The target is an ArsR family transcriptional regulator from a Candidatus Bathyarchaeota archaeon: MEIEEVFSSKPRMKILRLVARLGALNVSDIARRIKLNYSTTNQHLKLLEAEGILQQRVYGRIRIYRFNDGAPKAIAVKNLIETWEQNK

The starting binder is a nanobody: QVQLVESGGGLVQPGGSLRLSCAASGFTISNYEMSWVRQAPGEGFEWVSSITKRGTTFDGDSAKGRFTTSRDDAKNTLYLQMSNLQPEDTGVYYCATLREKYNKWYIASWGQGTQVTVSS

In silico complex, binder last:
């Protein structure tokens, strides 16, 4: 998926900013904080996982999303967001 | 035979500290992401924290600023340093390994747990 397609969605950018700030969150908490329904939020998270930016961990019924610390692309995206947020 | 044995729980007063240990046998933790989960009486599991094989930590809301997860791969042991404990931290604490199945990561093994009780 092209970079502009990934980053052209305001909801996806809100998710990335939230996860960069808070580290790791469950899907319901992400949905609540970005004010979208669970299903739409989950679709964005699955896309970000498929791109290797976020990764999912499952603890019973709870699904946690966080940046993929093993992927240079994910590290670069996180660093971009952190630097941007610190210099707004 | 894969085995995880948690220890270090006990009774503490509010504001107190505990260090939990999880000794692994039958496998080397160096190849695995390790996690702490807990269960309060009458409640479901809560994810507490995780540490990747690279040493990156991820903390749940309950752990942020109070708990530190670490690993000693040479001793095949996972640790949870807990500080400023409060009554809502009471529960059984489990360590767990994660395994990938169909490109998703699930709890593969966990131990018997160690009881942490925080009361005045």
């Amino acid at each position: 998926m092209e970079i502009e397609e990934v980053f052209s969605s305001k909801p996806r950018m809100k998710i990335l900013r939230l996860v960069a700030r808070l580290g790791a969150l469950n899907v319901s908490d992400i949905a609540r904080r970005i004010k979208l329904n669970y299903s739409t939020t989950n679709q964005h998270l699955k896309l970000l996982e498929a791109e290797g930016i976020l990764q999912q961990r499952v603890y019973g019924r709870i699904r946690i999303y966080r940046f993929n610390d093993g992927a240079p692309k994910a590290i670069a995206v996180k660093n971009l967001i952190e630097t941007w947020e610190q210099n707004k | 035979q894969v085995q995880l044995v948690e220890s270090g729980g006990g009774l503490v007063q509010p504001g107190g500290s505990l260090r939990l240990s999880c000794a692994a046998s039958g496998f080397t933790i160096s190849n695995y992401e390790m996690s702490w989960v807990r269960q309060a009486p009458g409640e479901g599991f809560e994810w507490v924290s995780s540490i990747t094989k690279r040493g990156t930590t991820f903390d749940g809301d309950s752990a942020k600023g109070r708990f530190t997860t670490s690993r000693d791969d040479a001793k095949n042991t996972l640790y949870l340093q807990m500080s400023n404990l409060q009554p809502e931290d009471t529960g059984v604490y489990y360590c767990a390994t994660l395994r990938e199945k169909y490109n998703k990561w699930y709890i593969a093994s966990w131990g018997q747990g160690t009881q942490v009780t925080v009361s005045s």

The site spans the target's strand residues Gln55 to Tyr59, Ile62 to Ile64 and Arg66, loop residues Gly23, Ala24 and Asp69, and nearby helices bearing Asp29, Arg33 and Glu49. Numbering is sequential along each chain and follows no antibody scheme.

All structures and binding effects here come from calculation, with nothing measured. Each mutant is made from the template, the best design so far, and compared with it. The starting nanobody has no reliably predicted position on the target, so its contacts are unknown.

## Mutant 1: position 53

If you try Lys53Pro in the binder's CDR2, what would you anticipate? Essentially no change in predicted binding. Proline removes a charge and restricts the backbone, but the binder still cannot be placed with confidence.

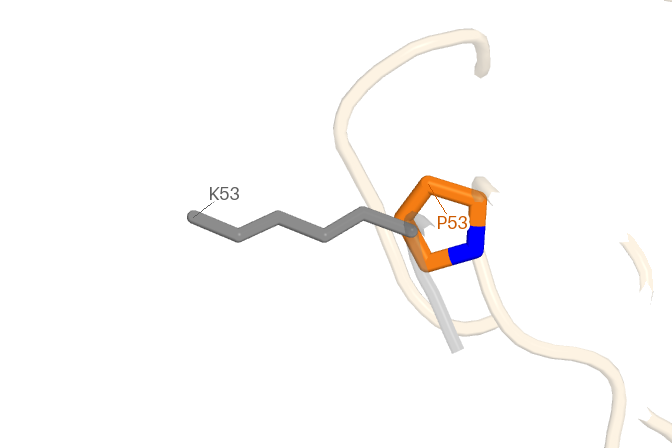
Lys53Pro, with no target residue near enough to draw; close-ups show old side chains in gray, new ones in orange and target residues in blue. Here and below, any dashes link polar atoms that lie close in one sampled model; the text goes by what most predictions agree on, which may be fewer bonds.

## Mutant 2: CDR1 and CDR3

Does Glu33Val + Asn103Asp + Trp105Thr hurt the binder? Yes, predicted binding declines. Neither design docks convincingly, so contacts cannot explain the difference.

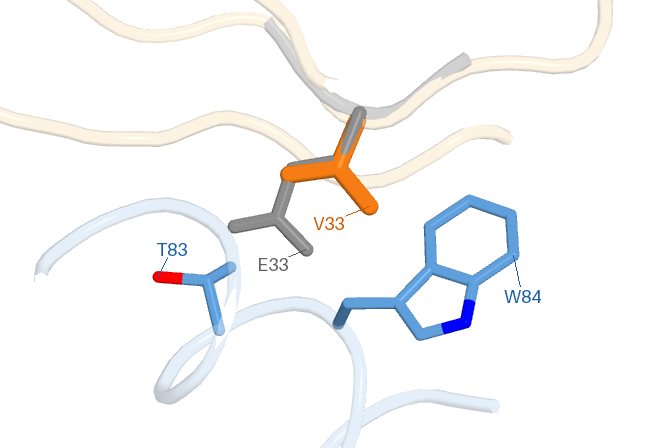
Glu33Val near target Thr83 and Trp84, with the old binder laid onto the new pose.

## Mutant 3: CDR2 and CDR3

What is the expected outcome of Arg54Leu + Thr56Tyr + Lys104Leu, which trades polar side chains for more hydrophobic ones? Probably diminished binding. The placement stays uncertain, leaving the cause open.

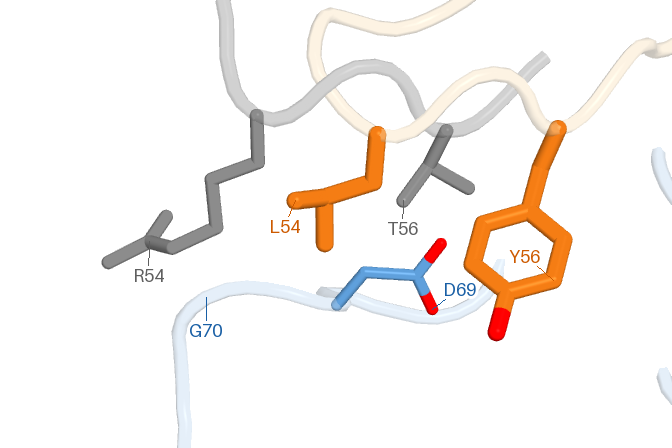
Thr56Tyr and Arg54Leu near target Asp69 and Gly70.

## Mutant 4: positions 58, 99 and 104

Would Phe58Tyr + Arg99Glu + Lys104Arg, in CDR2 and CDR3, bind more weakly than the template or more strongly? Far more strongly, by prediction, and this becomes the template.

A well-defined complex appears. Binder Tyr58 rests on target Gly23, Ala24 and Arg66 and hydrogen-bonds to Asp69. Binder Arg104 lies against target Glu49 and Gln56, forming a salt bridge with the former and a hydrogen bond with the latter, despite the like charge of Arg63 nearby. Binder Glu99 makes no lasting contact, though its charge may suit this arginine-rich surface. No single mutation can take the credit.

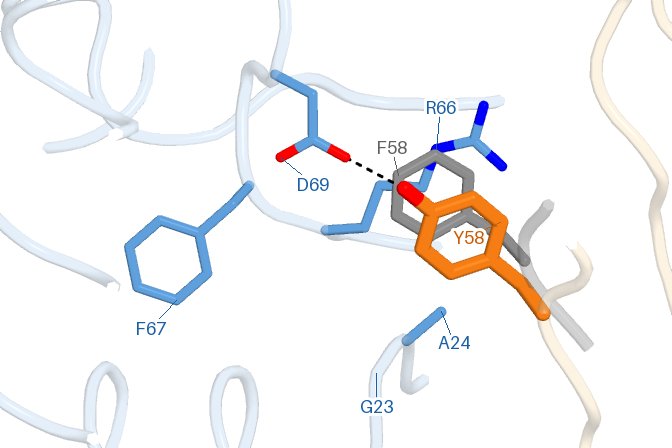
Phe58Tyr with target Gly23, Ala24, Arg66 and Asp69.

## Mutant 5: position 105

Binder Trp105, in CDR3, packs against target Gln55 and Arg57, and its backbone pairs with those of Gln56 and Val58. If we introduce Trp105Phe, does predicted binding go down? No, it goes up, and Phe105 is carried forward.

Phenylalanine keeps these contacts, while binder Glu100 and the backbone of Asn103 gain hydrogen bonds to target Gln55. The smaller ring may let the loop settle closer to the strand.

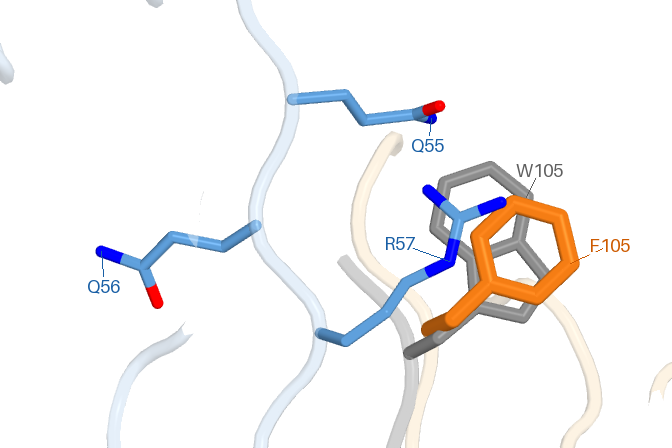
Trp105Phe with target Gln55, Gln56 and Arg57.

## Mutant 6: position 35

Binder Ser35, in CDR1, touches and hydrogen-bonds to target Tyr59. Could Ser35Gly boost affinity? No, the prediction is weaker binding.

Glycine only grazes Tyr59, and binder Trp47 also loses its hydrogen bond to that residue. New packing of binder Glu33 on target Arg57, and of Trp47 on target Ile62, apparently cannot make up for the lost polar partners.

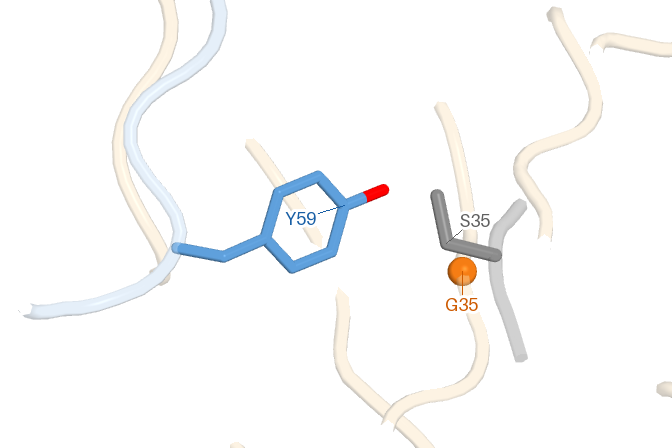
Ser35Gly with target Tyr59.

## Mutant 7: position 58

Binder Tyr58 covers target Gly23, Ala24 and Arg66 and bonds to Asp69. What would you anticipate from Tyr58Lys? A steep decline in predicted binding, with no dependable pose left. Lysine might pair with Asp69, but it offers no flat ring and would bring positive charge close to Arg66.

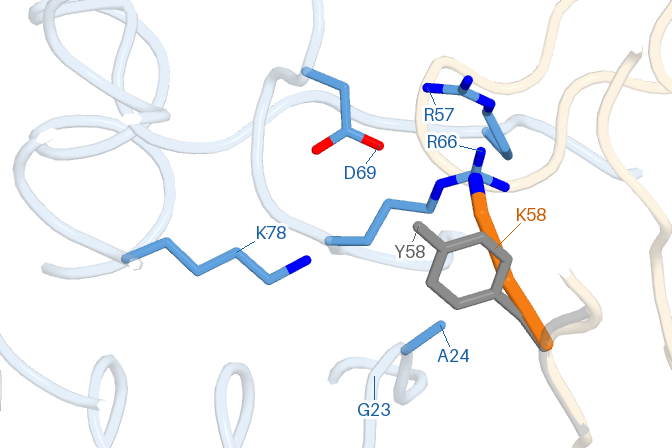
Tyr58Lys laid onto the earlier design's pose, with target Gly23, Ala24, Arg66 and Asp69.

## Mutant 8: positions 52, 105 and 106

Binder Thr52, in CDR2, brushes target Arg66. In CDR3, Phe105 lies along target Gln55 to Val58, and Tyr106 packs against Val58. Does Thr52Ile + Phe105Tyr + Tyr106Gly hurt predicted binding? Yes, badly, and the docking becomes unreliable. Glycine may strip away packing and loosen the loop, but the other mutations could share the blame.

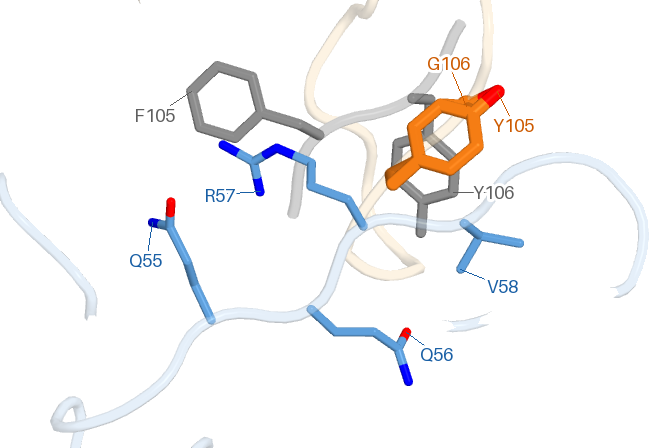
Phe105Tyr and Tyr106Gly with target Gln55 to Val58.

## Mutant 9: position 58

What is the expected outcome of Tyr58Asn, which puts an amide where the binder's ring meets target Gly23, Ala24, Arg66 and Asp69? Probably much diminished binding. The complex is no longer well defined. Since a neutral residue fares poorly too, lysine's charge is unlikely to be the whole story: both replacements lack the aromatic face.

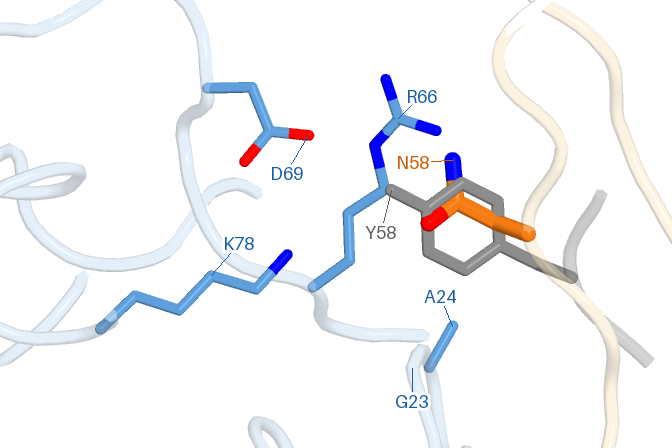
Tyr58Asn with target Gly23, Ala24, Arg66 and Asp69.

## Mutant 10: position 105

Binder Phe105 sets its ring against target Gln55 and Arg57 and its backbone against Gln56 and Val58. Would Phe105Ser bind more weakly or more strongly? Much more weakly, the model suggests, and no clear pose survives. Serine could make the same backbone bonds, so the ring's packing probably helps hold the pairing in place.

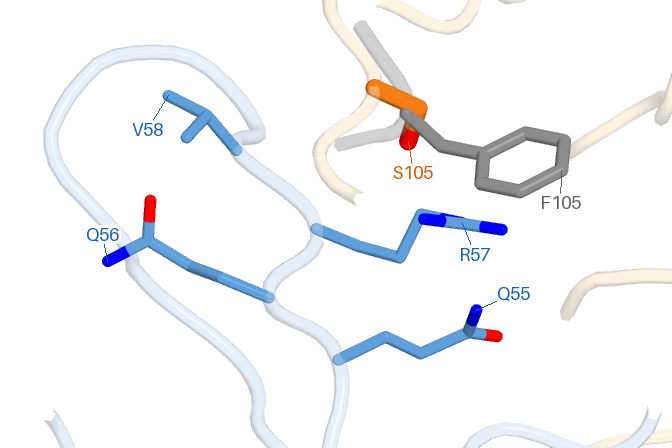
Phe105Ser with target Gln55 to Val58.

## Mutant 11: all three CDRs

Binder Glu33 forms salt bridges with target Arg57 and Arg66, Tyr58 sits on the patch around target Ala24, and Ile107 touches target Tyr59. With Glu33Gln + Tyr58Arg + Ile107Arg, does predicted binding go down? Yes, it drops sharply, and the binder's position becomes uncertain. Removing an acid and adding arginines probably suits this basic surface poorly, and the ring at 58 is gone too. These effects cannot be separated.

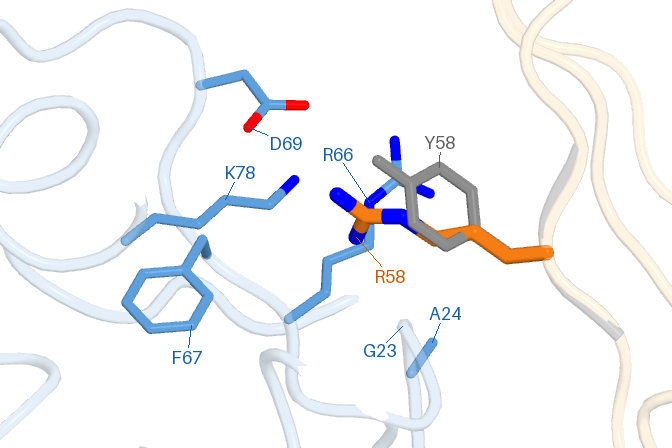
Tyr58Arg laid onto the earlier design's pose, with target Gly23, Ala24, Arg66 and Asp69.

## Mutant 12: position 107

Binder Ile107, in CDR3, packs against target Tyr59. Could Ile107Val boost affinity? Yes, predicted binding improves, and this mutant becomes the template.

Valine keeps the Tyr59 contact and adds a backbone hydrogen bond with target Val58, while binder framework Trp110 now reaches Tyr59 too. Having one less carbon seems to allow a closer fit, extending the backbone pairing.

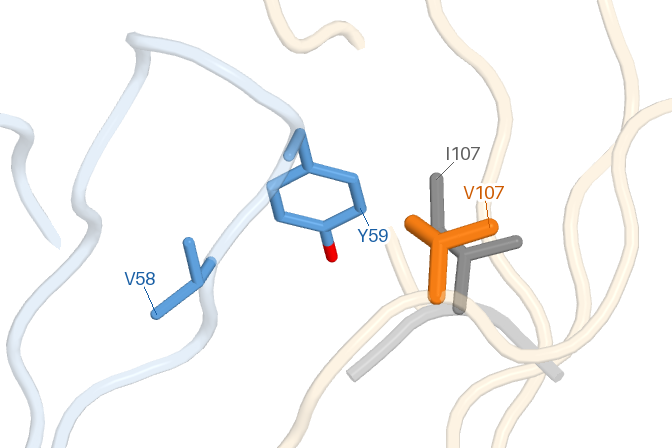
Ile107Val with target Val58 and Tyr59.

## Mutant 13: three CDR3 positions

Binder Arg104 forms a salt bridge with target Glu49 and touches Gln56, Phe105 packs against Gln55 and Arg57, and Ala108 has no steady partner. What would you anticipate from Arg104Lys + Phe105Trp + Ala108Ser? A large decline in predicted binding.

Lys104 still touches Glu49 and Gln56, but without the salt bridge. Trp105 keeps its backbone bonds and Arg57 contact, yet its packing on Gln55 disappears, as does binder Glu100's hydrogen bond there. Ser108 finds no partner, and binder Glu33 gains packing on Arg57. The losses at Glu49 and Gln55 may both contribute.

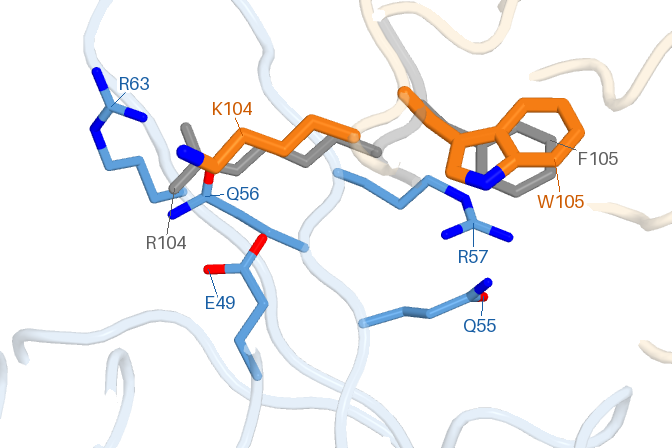
Phe105Trp and Arg104Lys with target Glu49, Gln55 to Arg57 and Arg63.

## Mutant 14: position 33

Binder Glu33 pairs with target Arg57 and Arg66. Does Glu33Asp, which keeps the charge, hurt predicted binding? Yes, severely, and the model can no longer place the binder reliably. Aspartate is one carbon shorter and probably cannot reach both arginines.

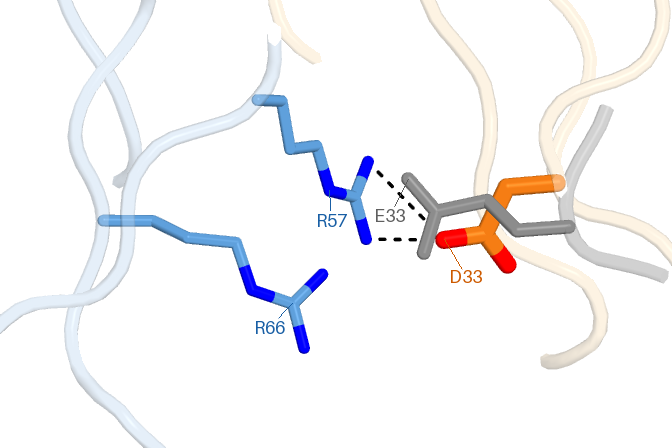
Glu33Asp with target Arg57 and Arg66.

## Mutant 15: positions 35, 59 and 98

Binder Ser35 bonds to target Tyr59, binder Asp59 skims target Ala24, and binder Leu98 packs against target Arg57 and Tyr59. What is the expected outcome of Ser35Glu + Asp59Leu + Leu98Phe? Probably much diminished binding, with no trustworthy pose. Larger side chains at 35 and 98 may crowd the target's tyrosine, though neither is tested alone.

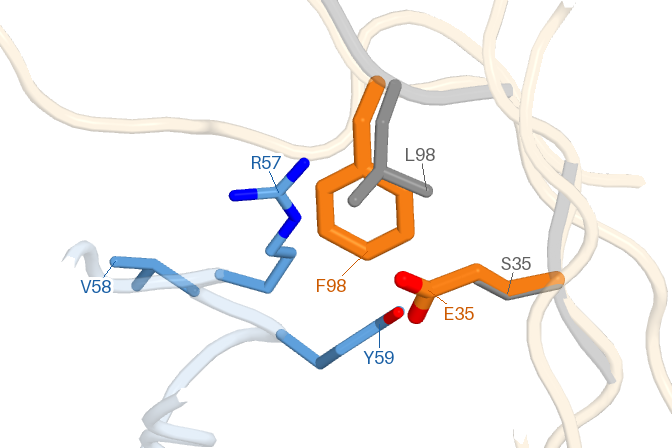
Ser35Glu and Leu98Phe laid onto the earlier design's pose, with target Arg57, Val58 and Tyr59.

## Mutant 16: position 105

Binder Phe105 still lies along target Gln55 to Val58. With Val107 now in place, would Phe105Trp alone bind more weakly or more strongly? More weakly, by prediction.

Tryptophan makes the same contacts, but binder Glu100 and Asn103 lose their hydrogen bonds to Gln55. Binder Glu33 gains packing on target Arg57, and Arg104 a bond to Gln56, apparently without compensating. This mirrors mutant 5 and suggests that the bulkier ring disturbs its neighbours.

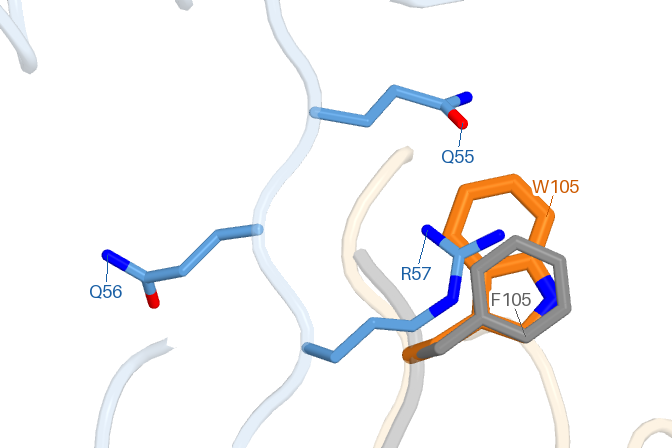
Phe105Trp with target Gln55, Gln56 and Arg57.

## Mutant 17: position 58

Binder Tyr58 packs against target Gly23, Ala24 and Arg66, with a hydrogen bond to Asp69. If we introduce Tyr58Phe, does predicted binding go down? No, it holds about steady, and the template keeps tyrosine.

The hydrogen bond goes but the packing stays, so the ring seems to be what counts. This hints that mutant 4 owes its gain more to Arg99Glu, Lys104Arg or both.

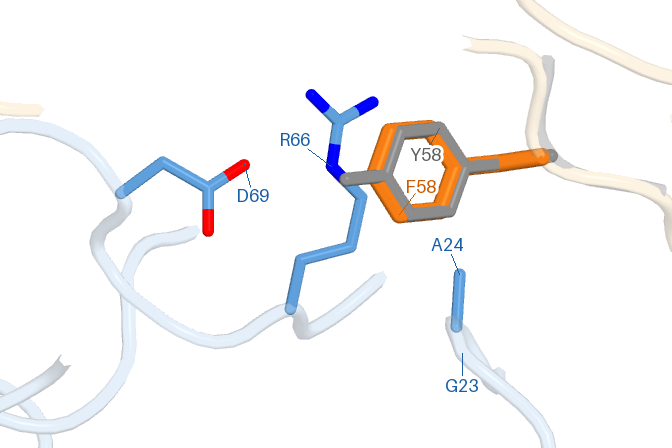
Tyr58Phe with target Gly23, Ala24, Arg66 and Asp69.

## Mutant 18: positions 50, 106 and 107

Binder Ser50, in CDR2, hydrogen-bonds to target Tyr59, Tyr106 rests on target Val58, and Val107 contacts both. Could Ser50Ala + Tyr106Arg + Val107Ile boost affinity? No, predicted binding falls steeply and the pose becomes doubtful. Earlier templates dock with Ile107, so the lost serine hydroxyl or the replaced ring at 106 is probably involved.

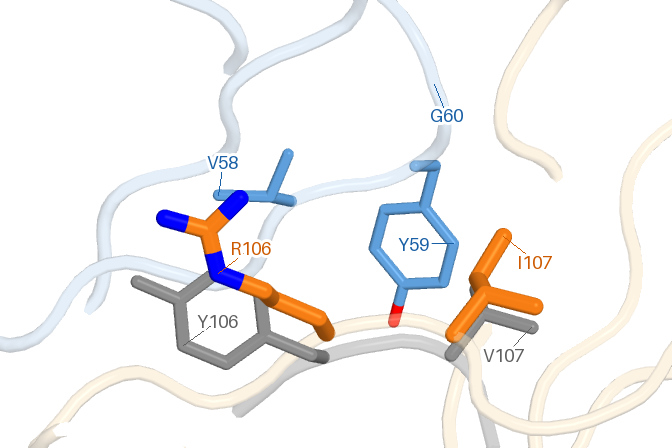
Val107Ile and Tyr106Arg with target Val58, Tyr59 and Gly60.

## Mutant 19: position 104

Binder Arg104 packs against target Glu49 and Gln56 and forms a salt bridge with Glu49, close to the like-charged Arg63. What would you anticipate from Arg104His? A large decline in predicted binding.

Histidine keeps the packing, but a hydrogen bond to Glu49 replaces the salt bridge. Shorter and mostly neutral, it probably cannot match arginine's grip on the acid. Lysine also misses that bridge in mutant 13, so charge alone may not suffice.

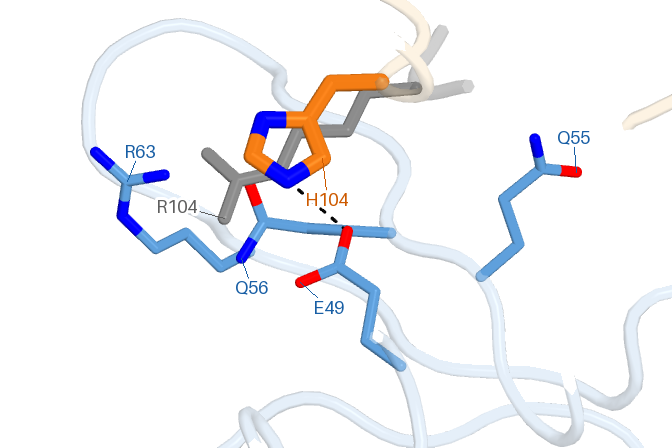
Arg104His with target Glu49, Gln55, Gln56 and Arg63.

## What this target wants

The best design is mutant 12, carrying Phe58Tyr + Arg99Glu + Lys104Arg + Trp105Phe + Ile107Val, and its predicted binding is far better than the starting nanobody's: QVQLVESGGGLVQPGGSLRLSCAASGFTISNYEMSWVRQAPGEGFEWVSSITKRGTTYDGDSAKGRFTTSRDDAKNTLYLQMSNLQPEDTGVYYCATLEEKYNRFYVASWGQGTQVTVSS

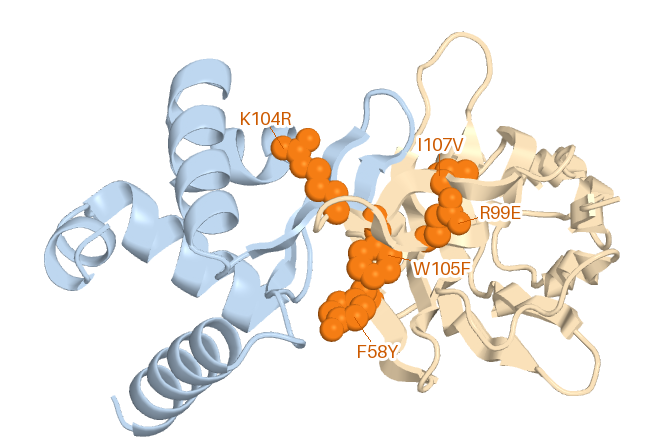
The final complex, with the target in pale blue, the binder in pale orange and side chains that differ from the start as orange spheres.

The predictions favor a CDR3 whose backbone pairs with the target strand at Gln56 and Val58. Along it, they prefer phenylalanine to tryptophan at binder position 105, valine to isoleucine at 107, and arginine at 104 to meet target Glu49. Binder Tyr106 also packs here, though it is never changed alone.

Target Tyr59 is surrounded by binder Val37, Trp47, Leu98, Val107 and Trp110, with hydrogen bonds from Ser35, Trp47 and Ser50. The models favor serine over glycine at 35. Elsewhere they call for glutamate at 33, long enough to span target Arg57 and Arg66, and an aromatic ring at 58, with or without its hydroxyl. Binder Asp61 adds a salt bridge to target Arg33, but its value is untested.

The predictions argue against removing the rings at 58 and 105, shortening the acid at 33, or giving up the salt bridge at 104. Less certainly, they also disfavor crowding target Tyr59 or adding positive charge near target Arg57 and Arg66.